User: The target is an antibiotic biosynthesis monooxygenase from Pseudonocardiaceae.

Target sequence: MGWPETHRYYAALREIENTLDRTERLPWHAGYQAIFGDRHTLLLALWRRWEIMVQAQGDDVTAAELAAAHPGLVRVLRAHATELAPLRFTDPVGEFAWGGAA

Starting minibinder sequence: QSKAEREDFLELAFVYADEAASNGIKLSKKQKKKFRKRLKKIAKKYKPSDDFKEDVIKIIKEIVAEQ

The predicted pose of the binder on its target:
């Protein structure tokens, strides 16, 4: 209920992103299964983390600048764009990754 | 406190704001700016062992009540 459980959840998401900066595969092991349940749920959690990061930056950082700072995260979200497409719409990652070529 | 830790702190606070919105305590765009400013003030002194979630929810409720 407090800080330790939520902190553990977001610490895992950070660890996964750091791994994604160095590898192209979504990491998976028993520890992540215990936290997220399955890979689909982890992918949704990474997408949600991106949405929250955008909100937390406010007007200080453009979506393009934020994407450049998080290349592994953006790459994974882009690689799973079909799985993620029904869930989100106004996400700057979606604009750059899936069809925002305009 | 590193830059990455401050970013995690702000991210987590906005996680709680999103959770509060799901429970009917929603911040407008203007109120989110005020929320962000308050969070920046307390981020410098906050420790991981504190009841951060409860403190964040209290701030959200205070901002909503100022309307």
């Amino acid at each position: 209920m407090g800080w330790p459980e939520t902190h553990r959840y977001y610490a895992a998401l950070r660890e996964i992103e750091n791994t994604l900066d160095r590898t192209e595969r979504l990491p998976w092991h028993a520890g992540y299964q215990a936290i997220f349940g399955d890979r689909h749920t982890l992918l949704l959690a990474l997408w949600r983390r991106w949405e929250i990061m955008v909100q937390a930056q406010g007007d200080d950082v453009t979506a393009a600048e934020l994407a450049a700072a998080h290349p592994g995260l953006v790459r994974v979200l882009r690689a799973h764009a079909t799985e993620l497409a029904p869930l989100r719409f106004t996400d700057p990652v979606g604009e750059f990754a899936w069809g925002g070529a305009a | 406190q590193s830059k990455a830790e401050r970013e995690d702190f702000l991210e987590l606070a906005f996680v709680y704001a999103d959770e509060a919105a799901s429970n009917g305590i929603k911040l407008s765009k203007k109120q989110k700016k005020k929320f962000r400013k308050r969070l920046k003030k307390i981020a410098k002194k906050y420790k991981p062992s504190d009841d951060f979630k409860e403190d964040v929810i209290k701030i959200i409720k205070e901002i909503v009540a100022e309307q």

Reply: All the structures and binding outcomes here are computer predictions, not measurements.

User: Is the F14L mutant predicted to bind worse than the baseline, our starting design?

Reply: Yes, worse. Phe14, in the binder's first helix, rests against the target's Gln55 and Ala56. With leucine there, the model finds no reliable placement for the binder. Leucine is still hydrophobic, so the loss suggests that this patch needs the broad, flat face of a ring.

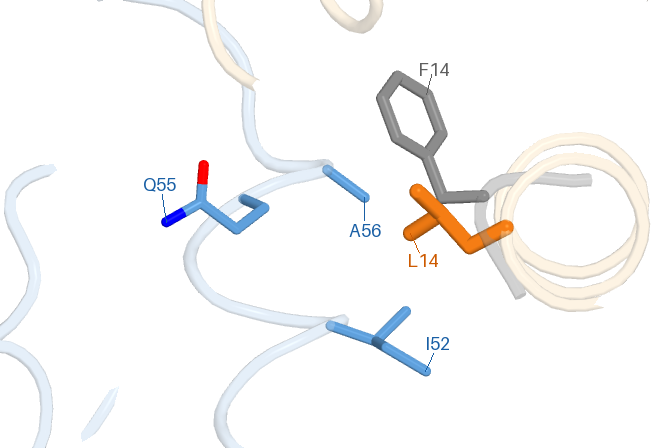
F14L near the target's Ile52, Gln55 and Ala56, with the old side chain gray, the new one orange and target residues blue. In every panel, a dashed line is a polar contact in that particular model; the text goes by what most predictions agree on, which may be fewer bonds.

User: Do S49D and F52Q together weaken predicted binding?

Reply: Yes, they do. Both lie in a binder loop, where Phe52 packs against the target's Trp3 and Ser49 just grazes it. The mutant's position on the target is uncertain. Losing an aromatic partner for the tryptophan could be responsible, as could placing a charge beside it, and the paired mutations don't separate the two.

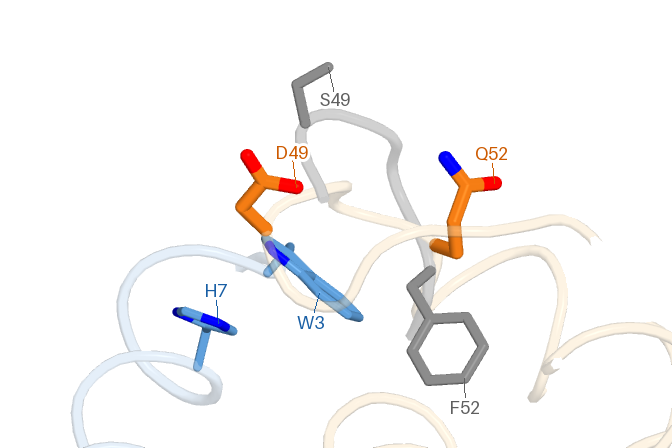
S49D and F52Q near the target's Trp3 and His7, with the mutant overlaid on the baseline pose.

User: Say whether D8G with F14D is expected to hurt or help binding.

Reply: It hurts, in the prediction. In the binder's first helix, Asp8 forms a salt bridge with the target's Arg14, while Phe14 covers the target's Gln55 and Ala56. No convincing complex emerges for the mutant. Glycine removes the charge and tends to destabilize helices, and aspartate is a poor substitute for a nonpolar ring, so either may contribute.

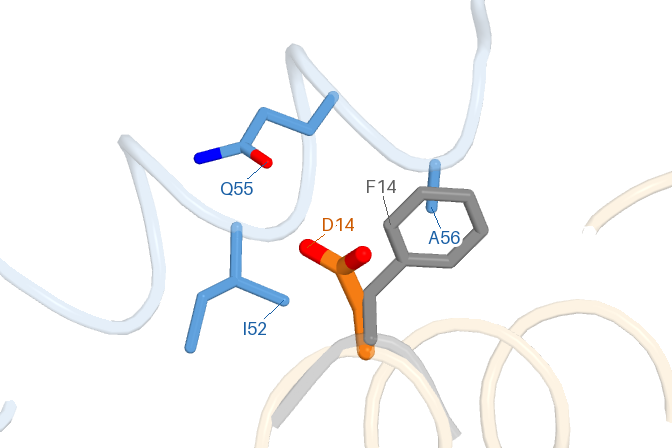
F14D near the target's Ile52, Gln55 and Ala56, with the mutant overlaid on the baseline pose.

User: How does R36Q stack up against the baseline on predicted binding?

Reply: Behind it. Arg36, in the binder's second helix, hydrogen-bonds to the backbone of the target's Ala56 and lies against Ala56 and Gln57. The glutamine mutant doesn't settle into a dependable pose. Glutamine can also donate hydrogen bonds, but it is shorter and uncharged, and may not reach that backbone well.

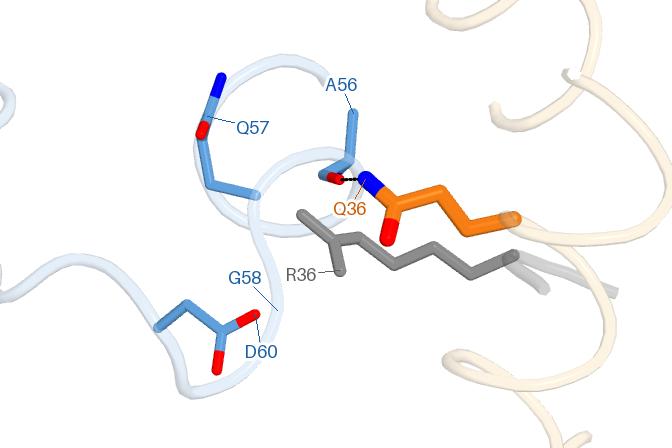
R36Q near the target's Ala56, Gln57, Gly58 and Asp60.

User: Are K32T and R36K together likely to hurt the interaction?

Reply: Yes, they likely do. The binder's Lys32 hydrogen-bonds to the target's Gln55, one helical turn from where Arg36 holds the backbone of the target's Ala56. With both replaced, the docking becomes uncertain. Threonine may be too short to reach, and lysine may be an inadequate stand-in for arginine, but this mutant can't apportion the blame.

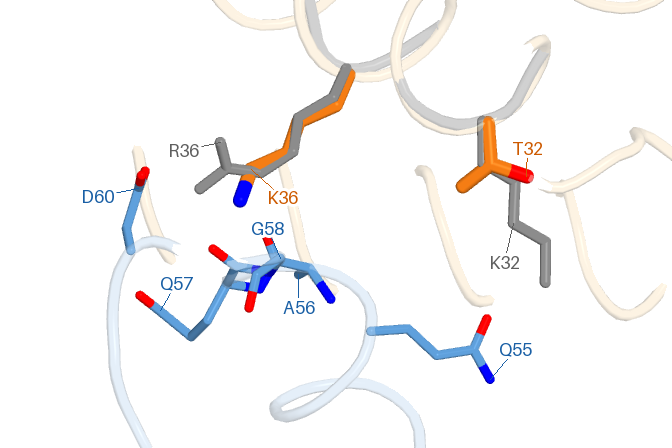
K32T and R36K near the target's Gln55, Ala56, Gln57 and Asp60, with the mutant overlaid on the baseline pose.

User: Is R36K alone predicted to bind worse than the baseline?

Reply: Yes, worse. Even with the binder's Lys32 intact, no trustworthy pose appears, so positive charge at position 36 seems insufficient. Arginine ends in a flat guanidinium group that can donate several hydrogen bonds while lying against the target's Ala56 and Gln57. Neither lysine nor glutamine fully reproduces that combination.

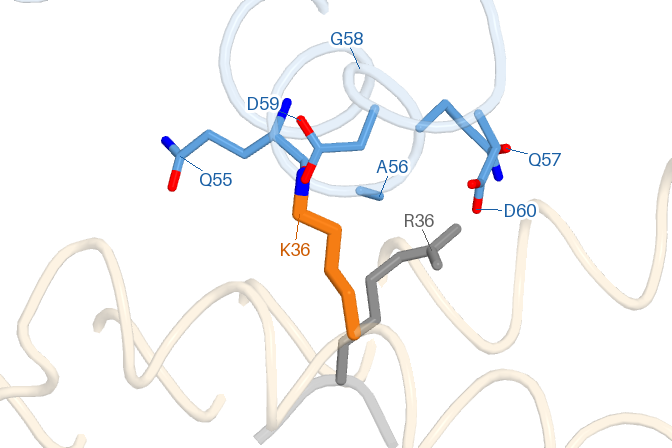
R36K near target residues Gln55 through Asp60.

User: Does P48L weaken binding in the model?

Reply: Yes, it does. The binder's Pro48 sits in a loop and packs against the target's Trp3, and the leucine mutant has no well-defined placement. Proline both stacks well on aromatic rings and restricts the backbone, so the cost could come from the contact or from the loop's shape.

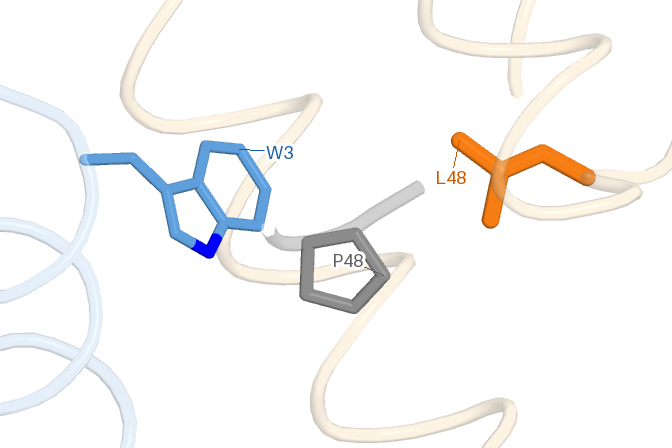
P48L near the target's Trp3, with the mutant overlaid on the baseline pose.

User: Say whether K53L should hurt or help binding.

Reply: It is predicted to hurt. Lys53, in the binder's third helix, only brushes the target's Met1, yet with leucine the model no longer docks the binder reliably. So slight a contact doesn't explain the result.

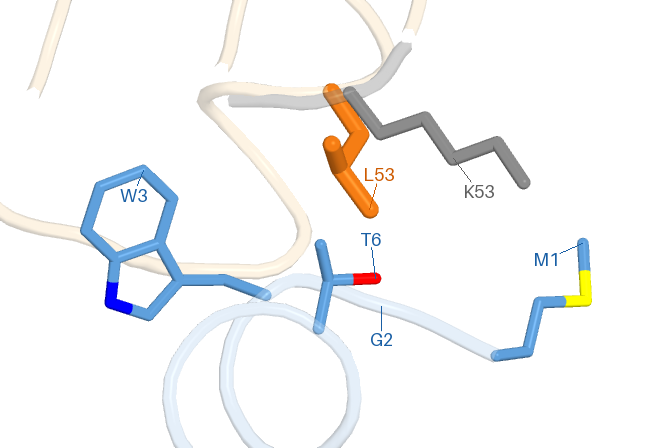
K53L near the target's Met1, Gly2, Trp3 and Thr6, with the mutant overlaid on the baseline pose.

User: How does D8E compare with the baseline on predicted binding?

Reply: It falls behind. The binder's Asp8 lies against the target's Arg14 and pairs with its charge, whereas the glutamate mutant yields no clear binding arrangement. The charge is unchanged, so the extra methylene may position the carboxylate poorly in this baseline, where the binder's Glu11 already engages the target's nearby Arg49.

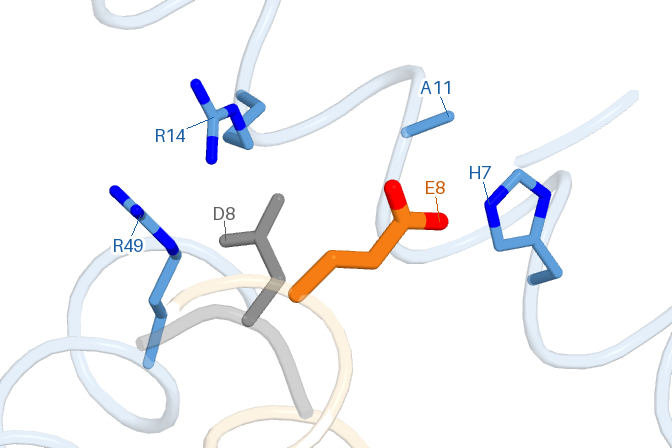
D8E near the target's His7, Ala11, Arg14 and Arg49, with the mutant overlaid on the baseline pose.

User: Is Y16F with A65K likely to hurt the interaction?

Reply: No, it probably stays about the same, and the baseline is kept. Tyr16, in the binder's first helix, hydrogen-bonds to the target's Thr6. Phenylalanine lacks the hydroxyl and only skims Thr6 and Trp3. Position 65, in the third helix, has no consistent target contact as either residue, while the binder's Glu11 gains packing against the target's Arg49. The hydrogen bond appears dispensable, at least in this combination.

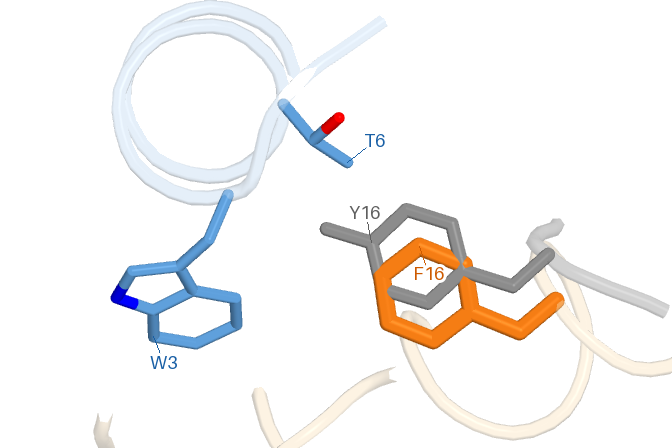
Y16F near the target's Trp3 and Thr6.

User: Is the F14Y mutant expected to bind worse than the baseline?

Reply: Yes, worse. Tyrosine keeps the ring that the binder's Phe14 lays on the target's Gln55 and Ala56, but the resulting complex is poorly defined. A ring alone is apparently not enough. The added hydroxyl may crowd the site or lack a hydrogen-bond partner.

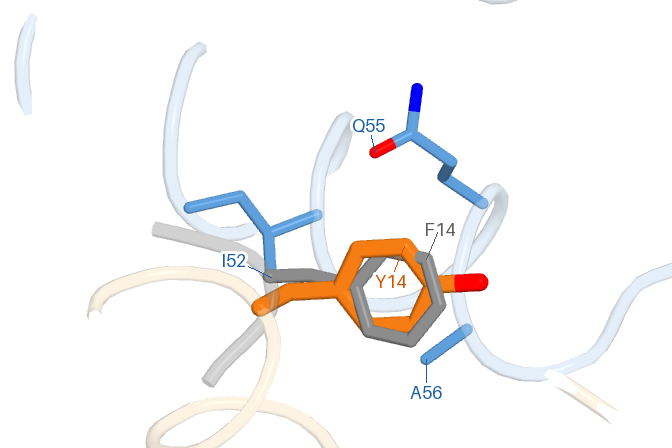
F14Y near the target's Ile52, Gln55 and Ala56.

User: Does F14R weaken predicted binding?

Reply: Yes, it does. Phenylalanine's packing on the target's Gln55 and Ala56 gives way to an uncertain pose. Arginine is long, flexible and charged. Together with the leucine and tyrosine results, this suggests the site prefers a side chain that is both flat and nonpolar.

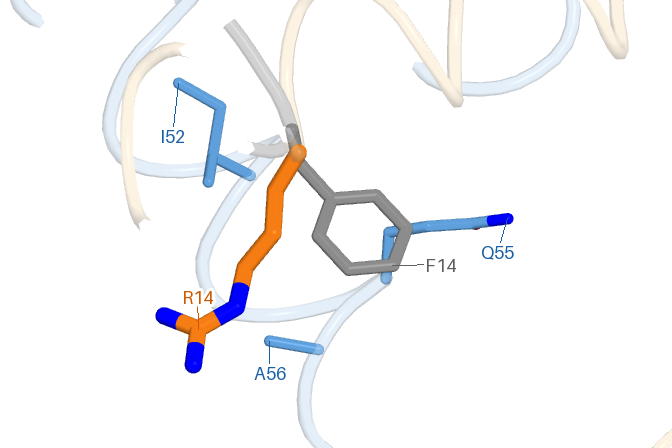
F14R near the target's Ile52, Gln55 and Ala56.

User: Say whether A4L is expected to hurt or help binding.

Reply: Neither, as the prediction is about level. Position 4, near the start of the binder's first helix, makes no lasting target contact as alanine or leucine. The extra hydrophobic bulk seems to have nothing to engage, and the starting design remains the baseline.

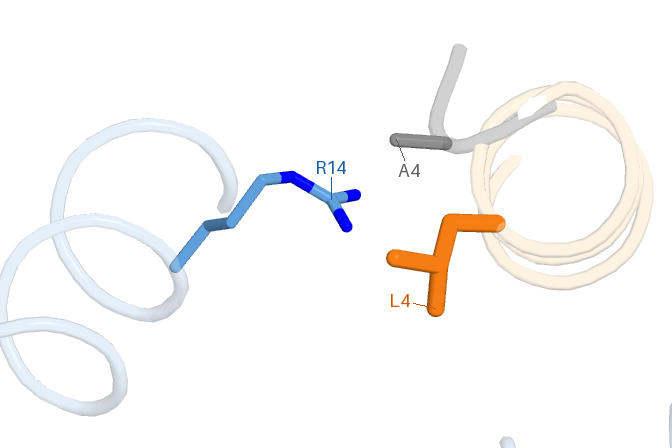
A4L with the target's Arg14.

User: How does E11Y stack up against the baseline on predicted binding?

Reply: Far ahead of it, and this mutant becomes the baseline. Glu11, in the binder's first helix, forms a salt bridge with the target's Arg49 and packs against Met53. Tyrosine gives up the salt bridge but packs against Arg49, Ile52 and Met53. The pose also shifts, and the binder's Glu7 gains a hydrogen bond to the target's His70.

Isoleucine, methionine and the aliphatic stem of arginine offer a largely nonpolar surface, which a ring plausibly covers better than a carboxylate does. A salt bridge can be worth trading away when its surroundings are hydrophobic.

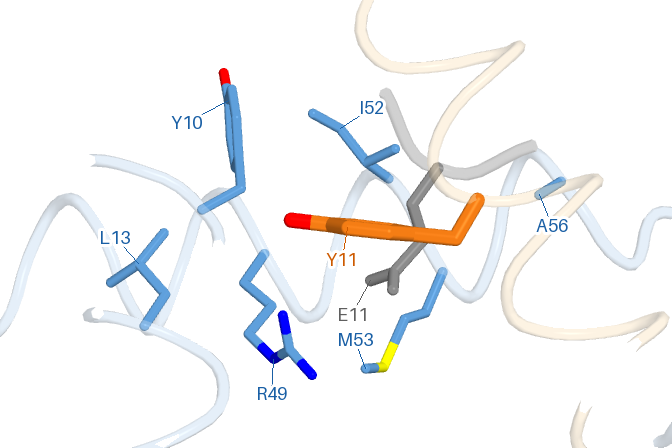
E11Y near the target's Tyr10, Leu13, Arg49, Ile52, Met53 and Ala56.

User: Are L39I and S49G together likely to hurt the interaction?

Reply: No, they are predicted to help, and both join E11Y in the baseline. Neither position 39, in the binder's second helix, nor position 49, in its loop, holds a steady target contact before or after. The differences appear elsewhere: the binder's Leu10 and Arg36 pick up packing on the target's Ala56, and its Leu12 on the target's Tyr10, while Arg36 leaves the target's Gly58. Altered helix packing or a more flexible loop might seat the binder better, but neither mutation can be credited alone.

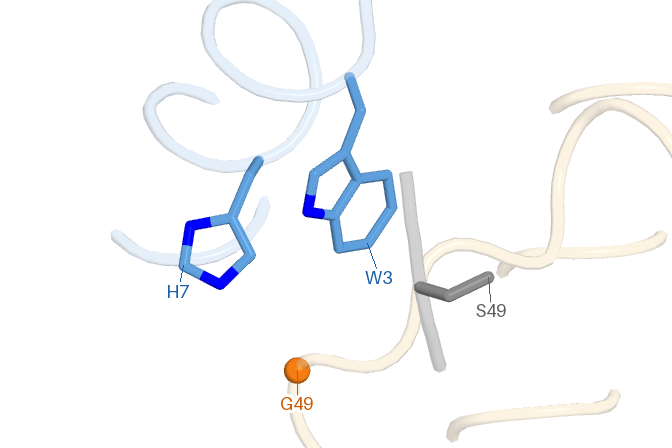
S49G near the target's Trp3 and His7, with the earlier binder overlaid on the mutant's pose.

User: Is the mutant with F14Y and D50N predicted to bind worse than this baseline?

Reply: Yes, far worse, so neither is kept. The binder's Tyr14 still lies on the target's Gln55 and Ala56, and loop position 50 has no regular target contact either way. However, the binder's Leu10 loses the target's Ala56. Its Arg36 trades a hydrogen bond to the backbone of the target's Gln55 for one to that of Gln57, and adds a salt bridge to Asp60.

Those new polar contacts evidently don't compensate. F14Y is a reasonable suspect, given its earlier result alone, but D50N may contribute too.

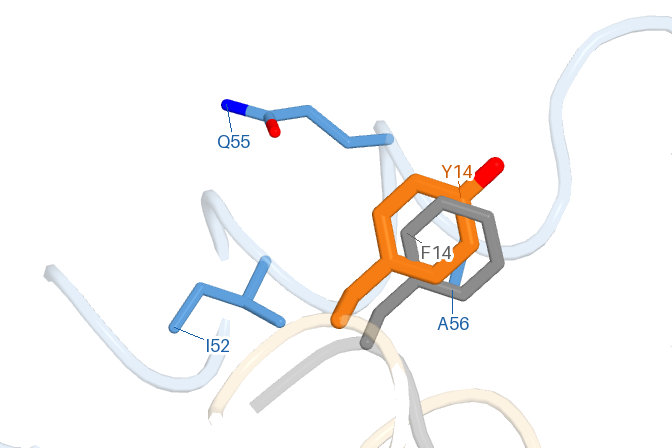
F14Y near the target's Ile52, Gln55 and Ala56.

User: Does D8E weaken predicted binding on this baseline?

Reply: No, it strengthens it, and the mutation is kept. The binder's Asp8 forms a salt bridge with the target's Arg14. The longer Glu8 packs against Arg14 and makes its salt bridge with the target's Arg49 instead.

The same mutation set the starting design back. A plausible explanation is that Arg49 was then paired with the binder's Glu11, and that E11Y freed that charge and shifted the pose. A mutation can deserve another look once its neighbors change.

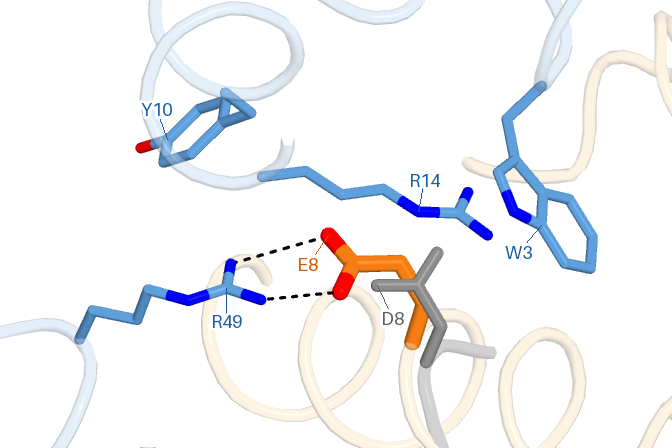
D8E near the target's Trp3, Tyr10, Arg14 and Arg49.

User: Which design comes out best overall?

Reply: The one carrying D8E, E11Y, L39I and S49G. It is predicted to bind far better than the starting design, with a well-defined modelled interface.

Final sequence: QSKAEREEFLYLAFVYADEAASNGIKLSKKQKKKFRKRIKKIAKKYKPGDDFKEDVIKIIKEIVAEQ

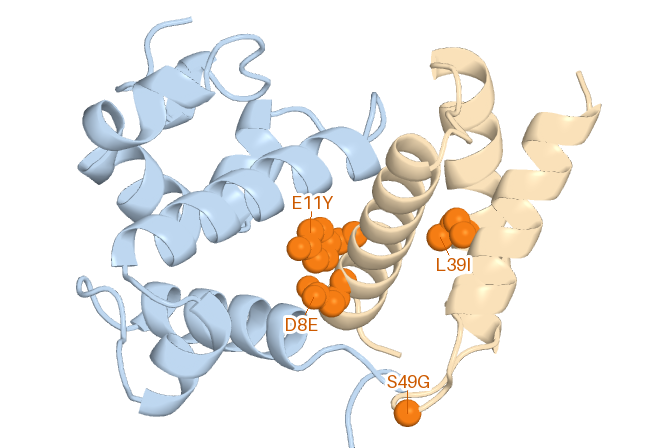
The whole final complex, with the target pale blue, the binder pale orange and side chains that differ from the start shown as orange spheres.

User: What does this target want from a binder?

Reply: The predictions favor a nonpolar face on the binder's first helix. Tyr11 covers the target's Arg49, Ile52 and Met53, and Phe14 lies on its Gln55 and Ala56. Around them, the binder's Leu10 meets the target's Ala56, Leu12 meets Trp3 and Tyr10, and Val15 meets Tyr10 and Ile52.

Acidic side chains border that face. The binder's Glu8 reaches the target's Arg49, a choice favored only after Tyr11 is in place, while Asp18 pairs with the target's Arg48 and Glu7 hydrogen-bonds to its His70. The second helix supplies long basic side chains: Arg36 for the backbone of the target's Gln55 and Ala56, Lys32 for its Gln55, and Lys40 for its Asp60. Several of these supporting contacts are never tested individually.

Away from the interface, the predictions favor Ile39 and Gly49 as a pair, and they disfavor leucine at binder positions 48 and 53, at least in the starting design. Most clearly, they argue against shortening Arg36 to lysine or glutamine, and against replacing Phe14 with anything smaller, polar or charged, even tyrosine.